User: A histidine sits on the helical face of this target, an Hpt domain-containing protein from Pseudomonas aeruginosa, and a nanobody is modelled against that face.

Target: MTPDQMRDASLLELFRLEAEAQTQVLNAGLMALERSPTQADQLEACMRAAHSLKGAARIVGLDAGVRVAHVMEDCLVEAQDGRQC

Starting nanobody: QVQLVESGGGLVQAGGSLRLSCAASGYTFSIRAMGWFRQAPGKEREGVAAMTLASGVTLYADSVKGRFTISRDKGKNTVYLQMDSLKPEDTATYYCAAIEVDDGGGIIAHWGQGTQVTVSS

Predicted complex (target, then binder):
């Protein structure tokens, strides 16, 4: 199967649903970090979710979603290092 | 290198069941989904079932819904296709696929060698 064939409606729907799932993980994780901003395991979980969301947004061609997920990933890396974004 | 090895194919009578396995090695963080595709002689390859590795979201071809189930072992590099209520039209070579997304958003499919499933009437 070529990459163009993989962008049919079924593959796009699969990764659209993945993006929705990862958005929910991020929302929950960011709310937890508002309450306890220094938890390394929560930062790492949000990092994984942002990375997954960026990948899914790329597959479905949602450029704004890719840019937002990329910025969130960068901010979370800075937070892991003890810096502000 | 991602390497995929399928097993579990064979000859079965209509109404029977088979369980396909796909062992993946050389796994990378870029792999986002795994799935099963099939191709019968003289036909185009078609998607059968797929699941995402982060959330476990699944999709199935309409022709197999309710009969086939994709699954994987948590923490392992093995994906399965349980095939129940098999029909002669399910006869095909079944391929495991791993779907990679590179940094530029390109999609790369990695394929196994295939395993034959033959359903006799």
């Amino acid at each position: 199967m070529t990459p163009d064939q993989m962008r049919d409606a079924s593959l796009l729907e699969l990764f659209r649903l993945e993006a929705e799932a990862q958005t929910q993980v991020l929302n929950a994780g960011l709310m937890a970090l508002e309450r306890s901003p220094t938890q390394a395991d929560q930062l790492e979980a949000c990092m994984r979710a942002a990375h997954s969301l960026k990948g899914a947004a790329r597959i479905v061609g949602l450029d704004a979603g890719v840019r937002v997920a990329h910025v969130m990933e960068d901010c979370l890396v800075e937070a892991q290092d003890g810096r502000q974004c | 290198q991602v390497q995929l090895v399928e097993s579990g194919g064979g000859l079965v009578q209509a109404g029977g069941s088979l369980r396909l396995s796909c062992a993946a090695s050389g796994y990378t963080f870029s792999i986002r989904a795994m799935g099963w595709f099939r191709q019968a002689p003289g036909k185009e390859r078609e998607g059968v079932a797929a699941m995402t590795l982060a959330s476990g979201v699944t999709l199935y071809a309409d022709s197999v819904k309710g009969r086939f189930t994709i699954s994987r072992d948590k923490g392992k590099n093995t994906v399965y296709l349980q095939m129940d209520s098999l029909k002669p039209e399910d006869t095909a070579t079944y391929y495991c696929a791993a779907i990679e997304v590179d940094d530029g958003g390109g999609i790369i499919a990695h394929w196994g060698q295939g395993t034959q499933v033959t359903v006799s009437s």

How should I read the trials?

Reply: Every structure and binding outcome here comes from computation, and none from experiment. Each trial mutates the best design so far, called the reference, and is compared with it. Nanobody residues are numbered sequentially, without an antibody scheme.

User: What does R32I+I99W do, in CDR1 and CDR3?

Reply: It is predicted to bind worse. In the reference, binder Arg32 lies against target Phe15 and hydrogen-bonds to His51, while binder Ile99 touches target Met6. Isoleucine cannot make arginine's side-chain bonds, and tryptophan adds bulk, but the variant has no reliable placement to show whether either matters.

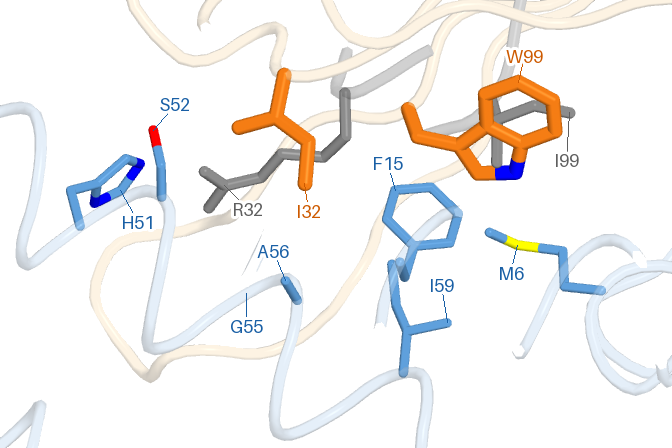
R32I+I99W near target Met6, Phe15 and His51, with old side chains gray, new ones orange and target residues blue. Throughout, dashed lines are the polar contacts of just the one model drawn; the text counts only contacts that most of the models share.

User: And T52V+I99L, which brings in CDR2?

Reply: This pair is expected to reduce affinity sharply, and its pose is uncertain. Binder Thr52 rests against target Leu14, Phe15 and Glu18 and hydrogen-bonds to that glutamate. Valine has a similar shape but no hydroxyl, a plausible cost, although Leu99 may contribute.

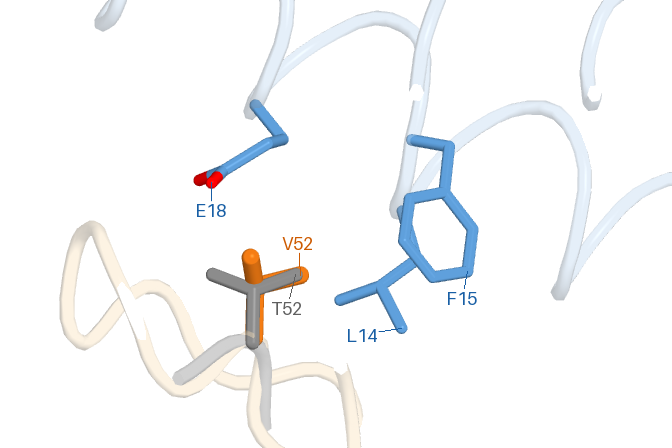
T52V laid onto the reference pose, beside target Leu14, Phe15 and Glu18.

User: What about S55R+I107V?

Reply: The variant is predicted to bind much worse, with no dependable pose. Binder Ser55 hydrogen-bonds to target Glu18 and Gln22, and arginine may be too long there despite its complementary charge. Valine also shortens binder Ile107, which meets target Met6, Arg7 and Ile59.

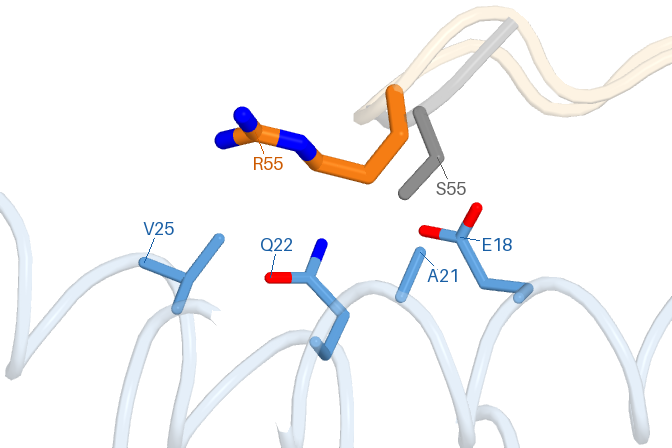
S55R with target Glu18, Ala21 and Gln22.

User: How does R32Q+A50L fare?

Reply: Predicted binding is about the same, so the reference stays. Binder Gln32 keeps the contact with target Phe15 but loses the bonds to His51. In CDR2, Leu50 settles against target Leu14, which alanine only grazes. Either these effects cancel or neither matters much.

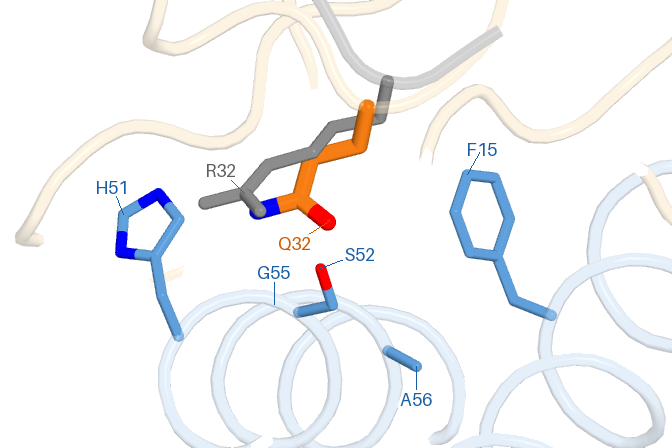
R32Q near target Phe15 and His51.

User: And R32L+D102T?

Reply: Affinity is expected to stay roughly level. Binder Leu32 gives up the bonds to target His51 and lies against Phe15 and Gly55. CDR3 residue 102 only brushes target Arg58, whether aspartate or threonine. Arginine at binder position 32 therefore looks dispensable.

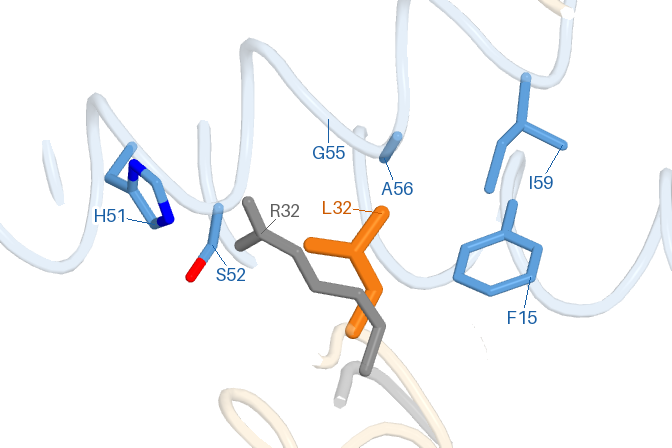
R32L among target Phe15, His51 and Gly55.

User: What happens with T52A+G104P?

Reply: A large drop in affinity is predicted, and the pose is unresolved. Alanine removes binder Thr52's hydroxyl, the likely partner for target Glu18, and some of its packing surface. Binder Gly104 has no lasting target contact, but proline could distort CDR3.

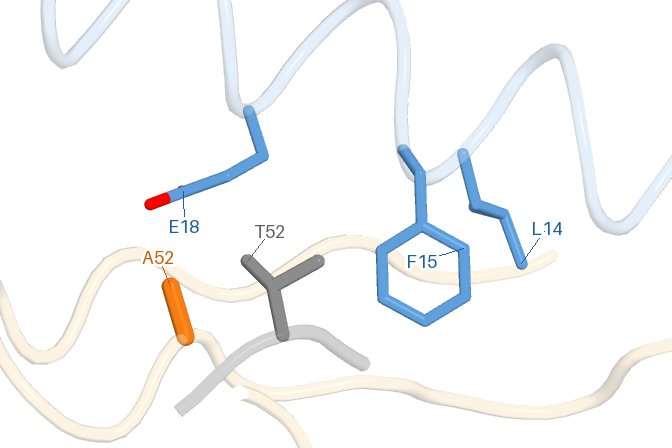
T52A beside target Leu14, Phe15 and Glu18.

User: What of V57T+G105H?

Reply: It is predicted to bind worse, without a trustworthy pose. Threonine puts a polar group where binder Val57 meets the nonpolar target Leu17. Binder Gly105 bonds through its backbone to target Arg7, and histidine might disturb that geometry. Either could be responsible.

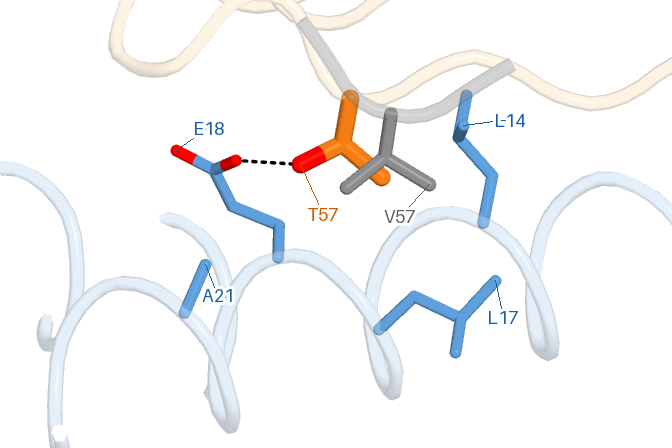
V57T near target Leu14, Leu17 and Glu18.

User: How about T52I+D103S?

Reply: These mutations are expected to reduce affinity greatly, and the binder's position is unclear. Binder Asp103 reaches target Arg58 through its backbone, which serine could in principle still do. Isoleucine, like valine and alanine, lacks binder Thr52's hydroxyl. That shared loss suggests the bond to target Glu18 matters, though each replacement comes with a second mutation.

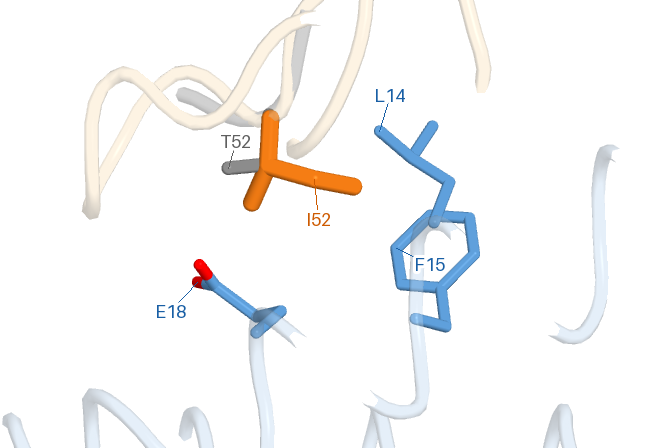
T52I superimposed on the reference pose, with target Leu14, Phe15 and Glu18.

User: What does R32I+L59S give?

Reply: It is predicted to bind far better and becomes the reference. Binder Ile32 lies against target Phe15 and Gly55. In CDR2, Leu59 spans target Ser10, Glu13 and Leu14, whereas the smaller Ser59 touches only Leu14.

The pose also shifts. The backbones of binder Ser30 and Val101 now bond to target His51, and binder Ala54 meets Gln22. Binder Arg45, Val101 and Ala109 leave target Met1, Ile59 and Met6, respectively. The smaller side chains may let the nanobody reseat, but neither mutation can take the credit alone.

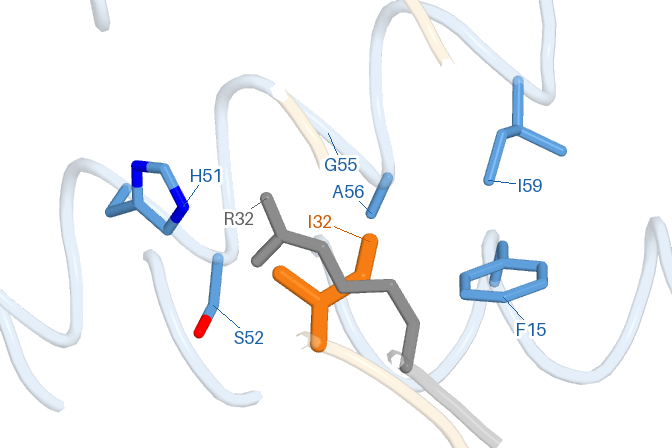
R32I with target Phe15, His51 and Gly55.

User: From there, what does S55L+I107L do?

Reply: Much worse binding is predicted, with no settled pose. Leucine cannot reproduce binder Ser55's side-chain hydrogen bonding near target Glu18 and Gln22 and, like arginine, is larger. Binder Ile107, now against target Met6, Arg58 and Ile59, changes its branching too, so the cause remains ambiguous.

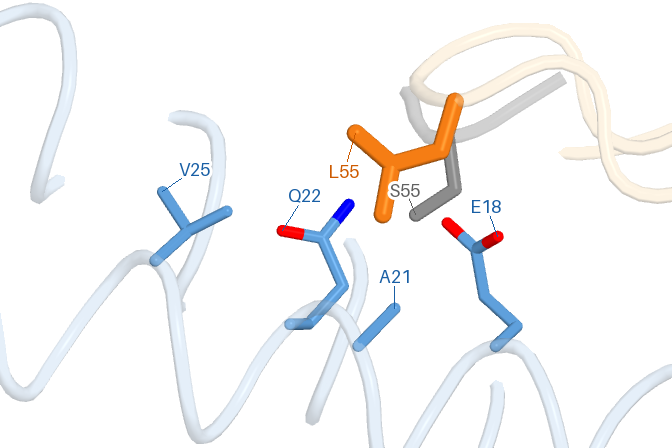
S55L near target Glu18, Ala21 and Gln22.

User: And A33G+G104A?

Reply: No real change in affinity is expected, and the reference is retained. Removing binder Ala33's methyl leaves only a glancing contact with target Phe15. Binder residue 104 skims target Arg58 as either glycine or alanine. Both positions seem to tolerate these small changes.

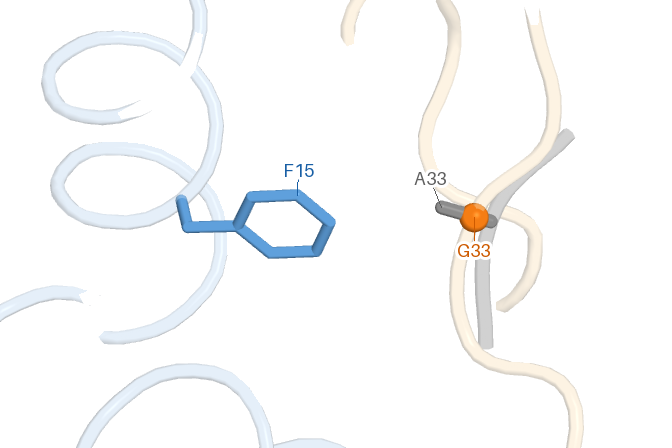
A33G beside target Phe15.

User: What about I99F+I107V, both in CDR3?

Reply: The pair is expected to reduce affinity. Binder Phe99 touches target Met1, as Ile99 does in this reference. Binder Val107 keeps target Arg58 and Ile59 but loses Met6. That lost packing may outweigh a new backbone bond from binder Gly104 to Arg58, though the phenylalanine could also be at fault.

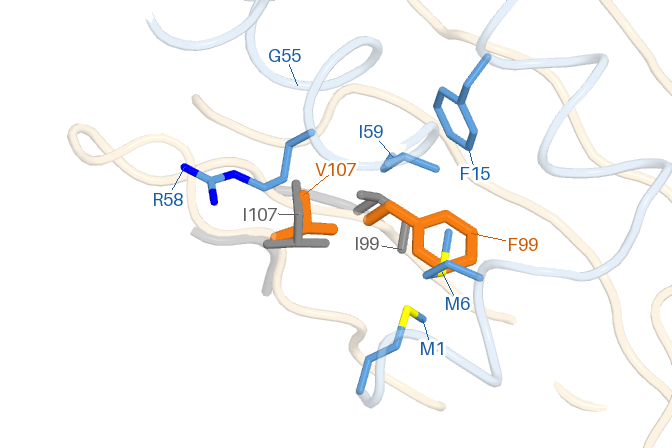
I99F+I107V near target Met1, Met6, Arg58 and Ile59.

User: How does I99Y+V101T do?

Reply: It is predicted to bind far worse, and no pose is convincing. Binder Val101 nestles against target His51, Lys54 and Gly55, with a backbone bond to the histidine. Threonine makes that contact surface more polar, while tyrosine adds a ring and hydroxyl near target Met1. Burying either hydroxyl without a partner could be costly.

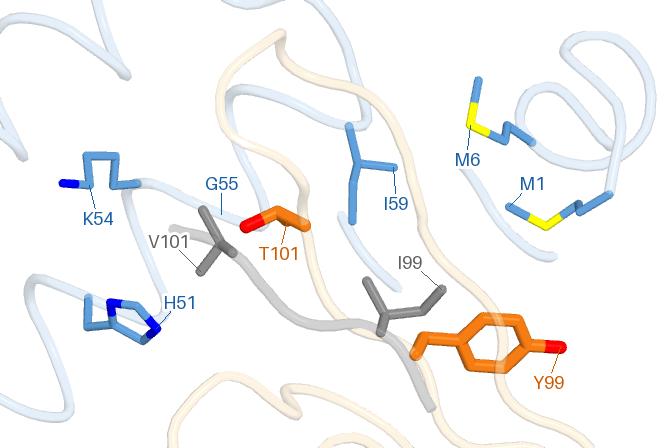
I99Y+V101T near target Met1, His51, Lys54 and Gly55.

User: And V57L+I99W?

Reply: This combination is expected to enhance affinity, and it becomes the reference. Binder residue 57 moves from target Leu14 and Leu17 to Leu17 and Glu18, while Trp99 loses the Met1 contact and finds no stable partner. Binder Ile107 gains target Gly55, but Ile32 leaves Phe15 and Val101 loses its bond to His51.

These contacts do not clearly explain the gain. R32I and I99W, predicted to bind worse together in the first trial, now coexist, so their surroundings apparently matter.

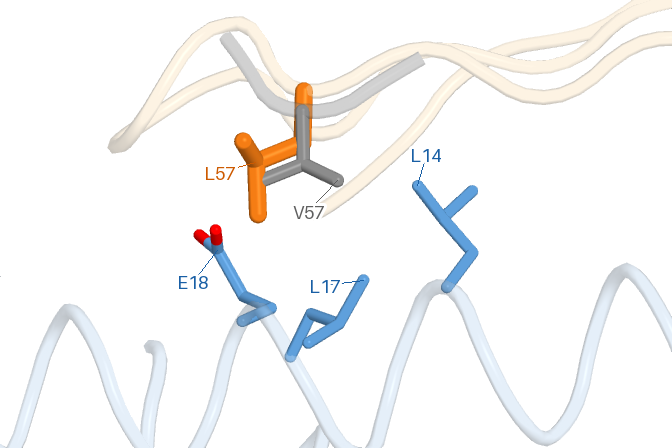
V57L with target Leu14, Leu17 and Glu18.

User: What does S30R+D103A change?

Reply: Predicted affinity hardly moves, so neither mutation is kept. In CDR1, Arg30 preserves serine's backbone bond to target His51 and also leans against that residue. Binder Ala103 keeps aspartate's backbone bond to target Lys54 but loses the one to His70. The gain and loss may offset each other.

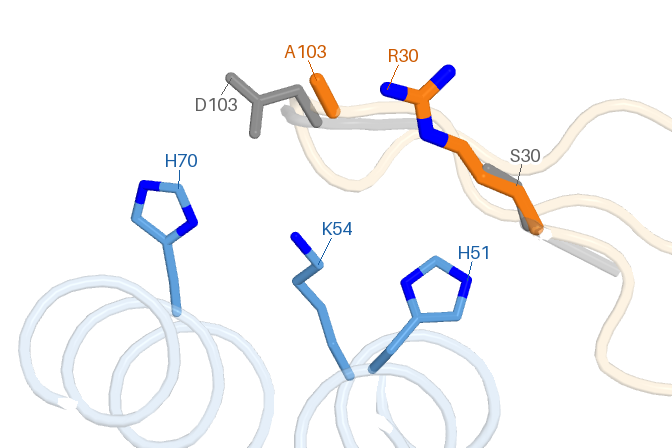
S30R+D103A near target His51, Lys54 and His70.

User: And D103Y+A109V?

Reply: It is predicted to bind better and becomes the reference. Binder Tyr103 retains the backbone bonds to target Lys54 and His70, rests against His70 and hydrogen-bonds to Asp74. A ring with a hydroxyl plausibly suits that acidic neighbour better than aspartate does. In CDR3 too, Val109 reaches target Met1, where alanine only brushes Gln5, and binder Trp99 now meets target Ile59. The contributions cannot be separated.

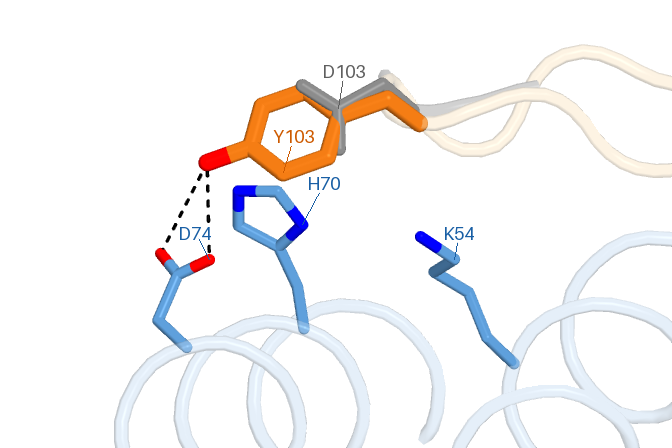
D103Y with target Lys54, His70 and Asp74.

User: Which design comes out best overall?

Reply: The one carrying R32I+V57L+L59S+I99W+D103Y+A109V. It is predicted to bind far better than the start, with a confidently modelled interface.

Final nanobody: QVQLVESGGGLVQAGGSLRLSCAASGYTFSIIAMGWFRQAPGKEREGVAAMTLASGLTSYADSVKGRFTISRDKGKNTVYLQMDSLKPEDTATYYCAAWEVDYGGGIIVHWGQGTQVTVSS

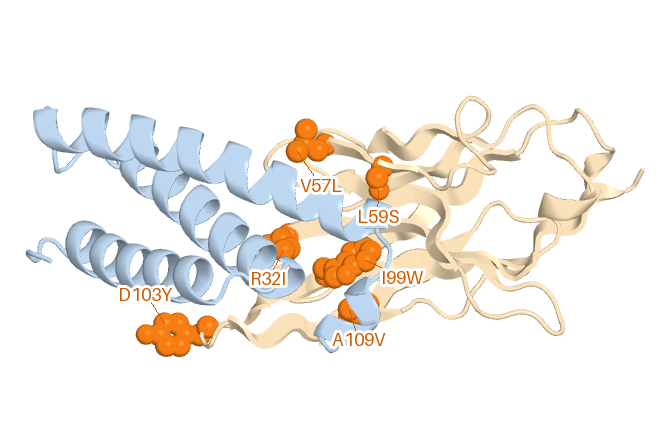
The final complex, with the target pale blue, the binder pale orange and side chains that differ from the start as orange spheres.

User: So what does this target want from a binder?

Reply: The predictions favor small hydroxyl-bearing residues at binder positions 52 and 55, with Thr52 bonding to target Glu18 and Ser55 to Glu18 and Gln22. Nearby, they favor Leu57 against target Leu17 and a small Ser59 at Leu14.

They also favor nonpolar cover across the site: binder Ile32 on target Gly55, Trp99 against Leu11, Phe15 and Ile59, Val101 along His51, Lys54 and Gly55, Ile107 over Gly55, Arg58 and Ile59, and Val109 at Met1. Binder backbone groups supply hydrogen bonds to target His51, Lys54, Arg58 and His70, while Tyr103 extends to Asp74.

They argue against removing the hydroxyl at binder position 52, enlarging 55, making 57 or 101 polar, or replacing Ile107. Position 99 is harder to generalize, since tryptophan is kept in only one setting and leucine, phenylalanine and tyrosine appear only in variants predicted to bind worse. All these preferences are inferred from paired mutations and may depend on the pose.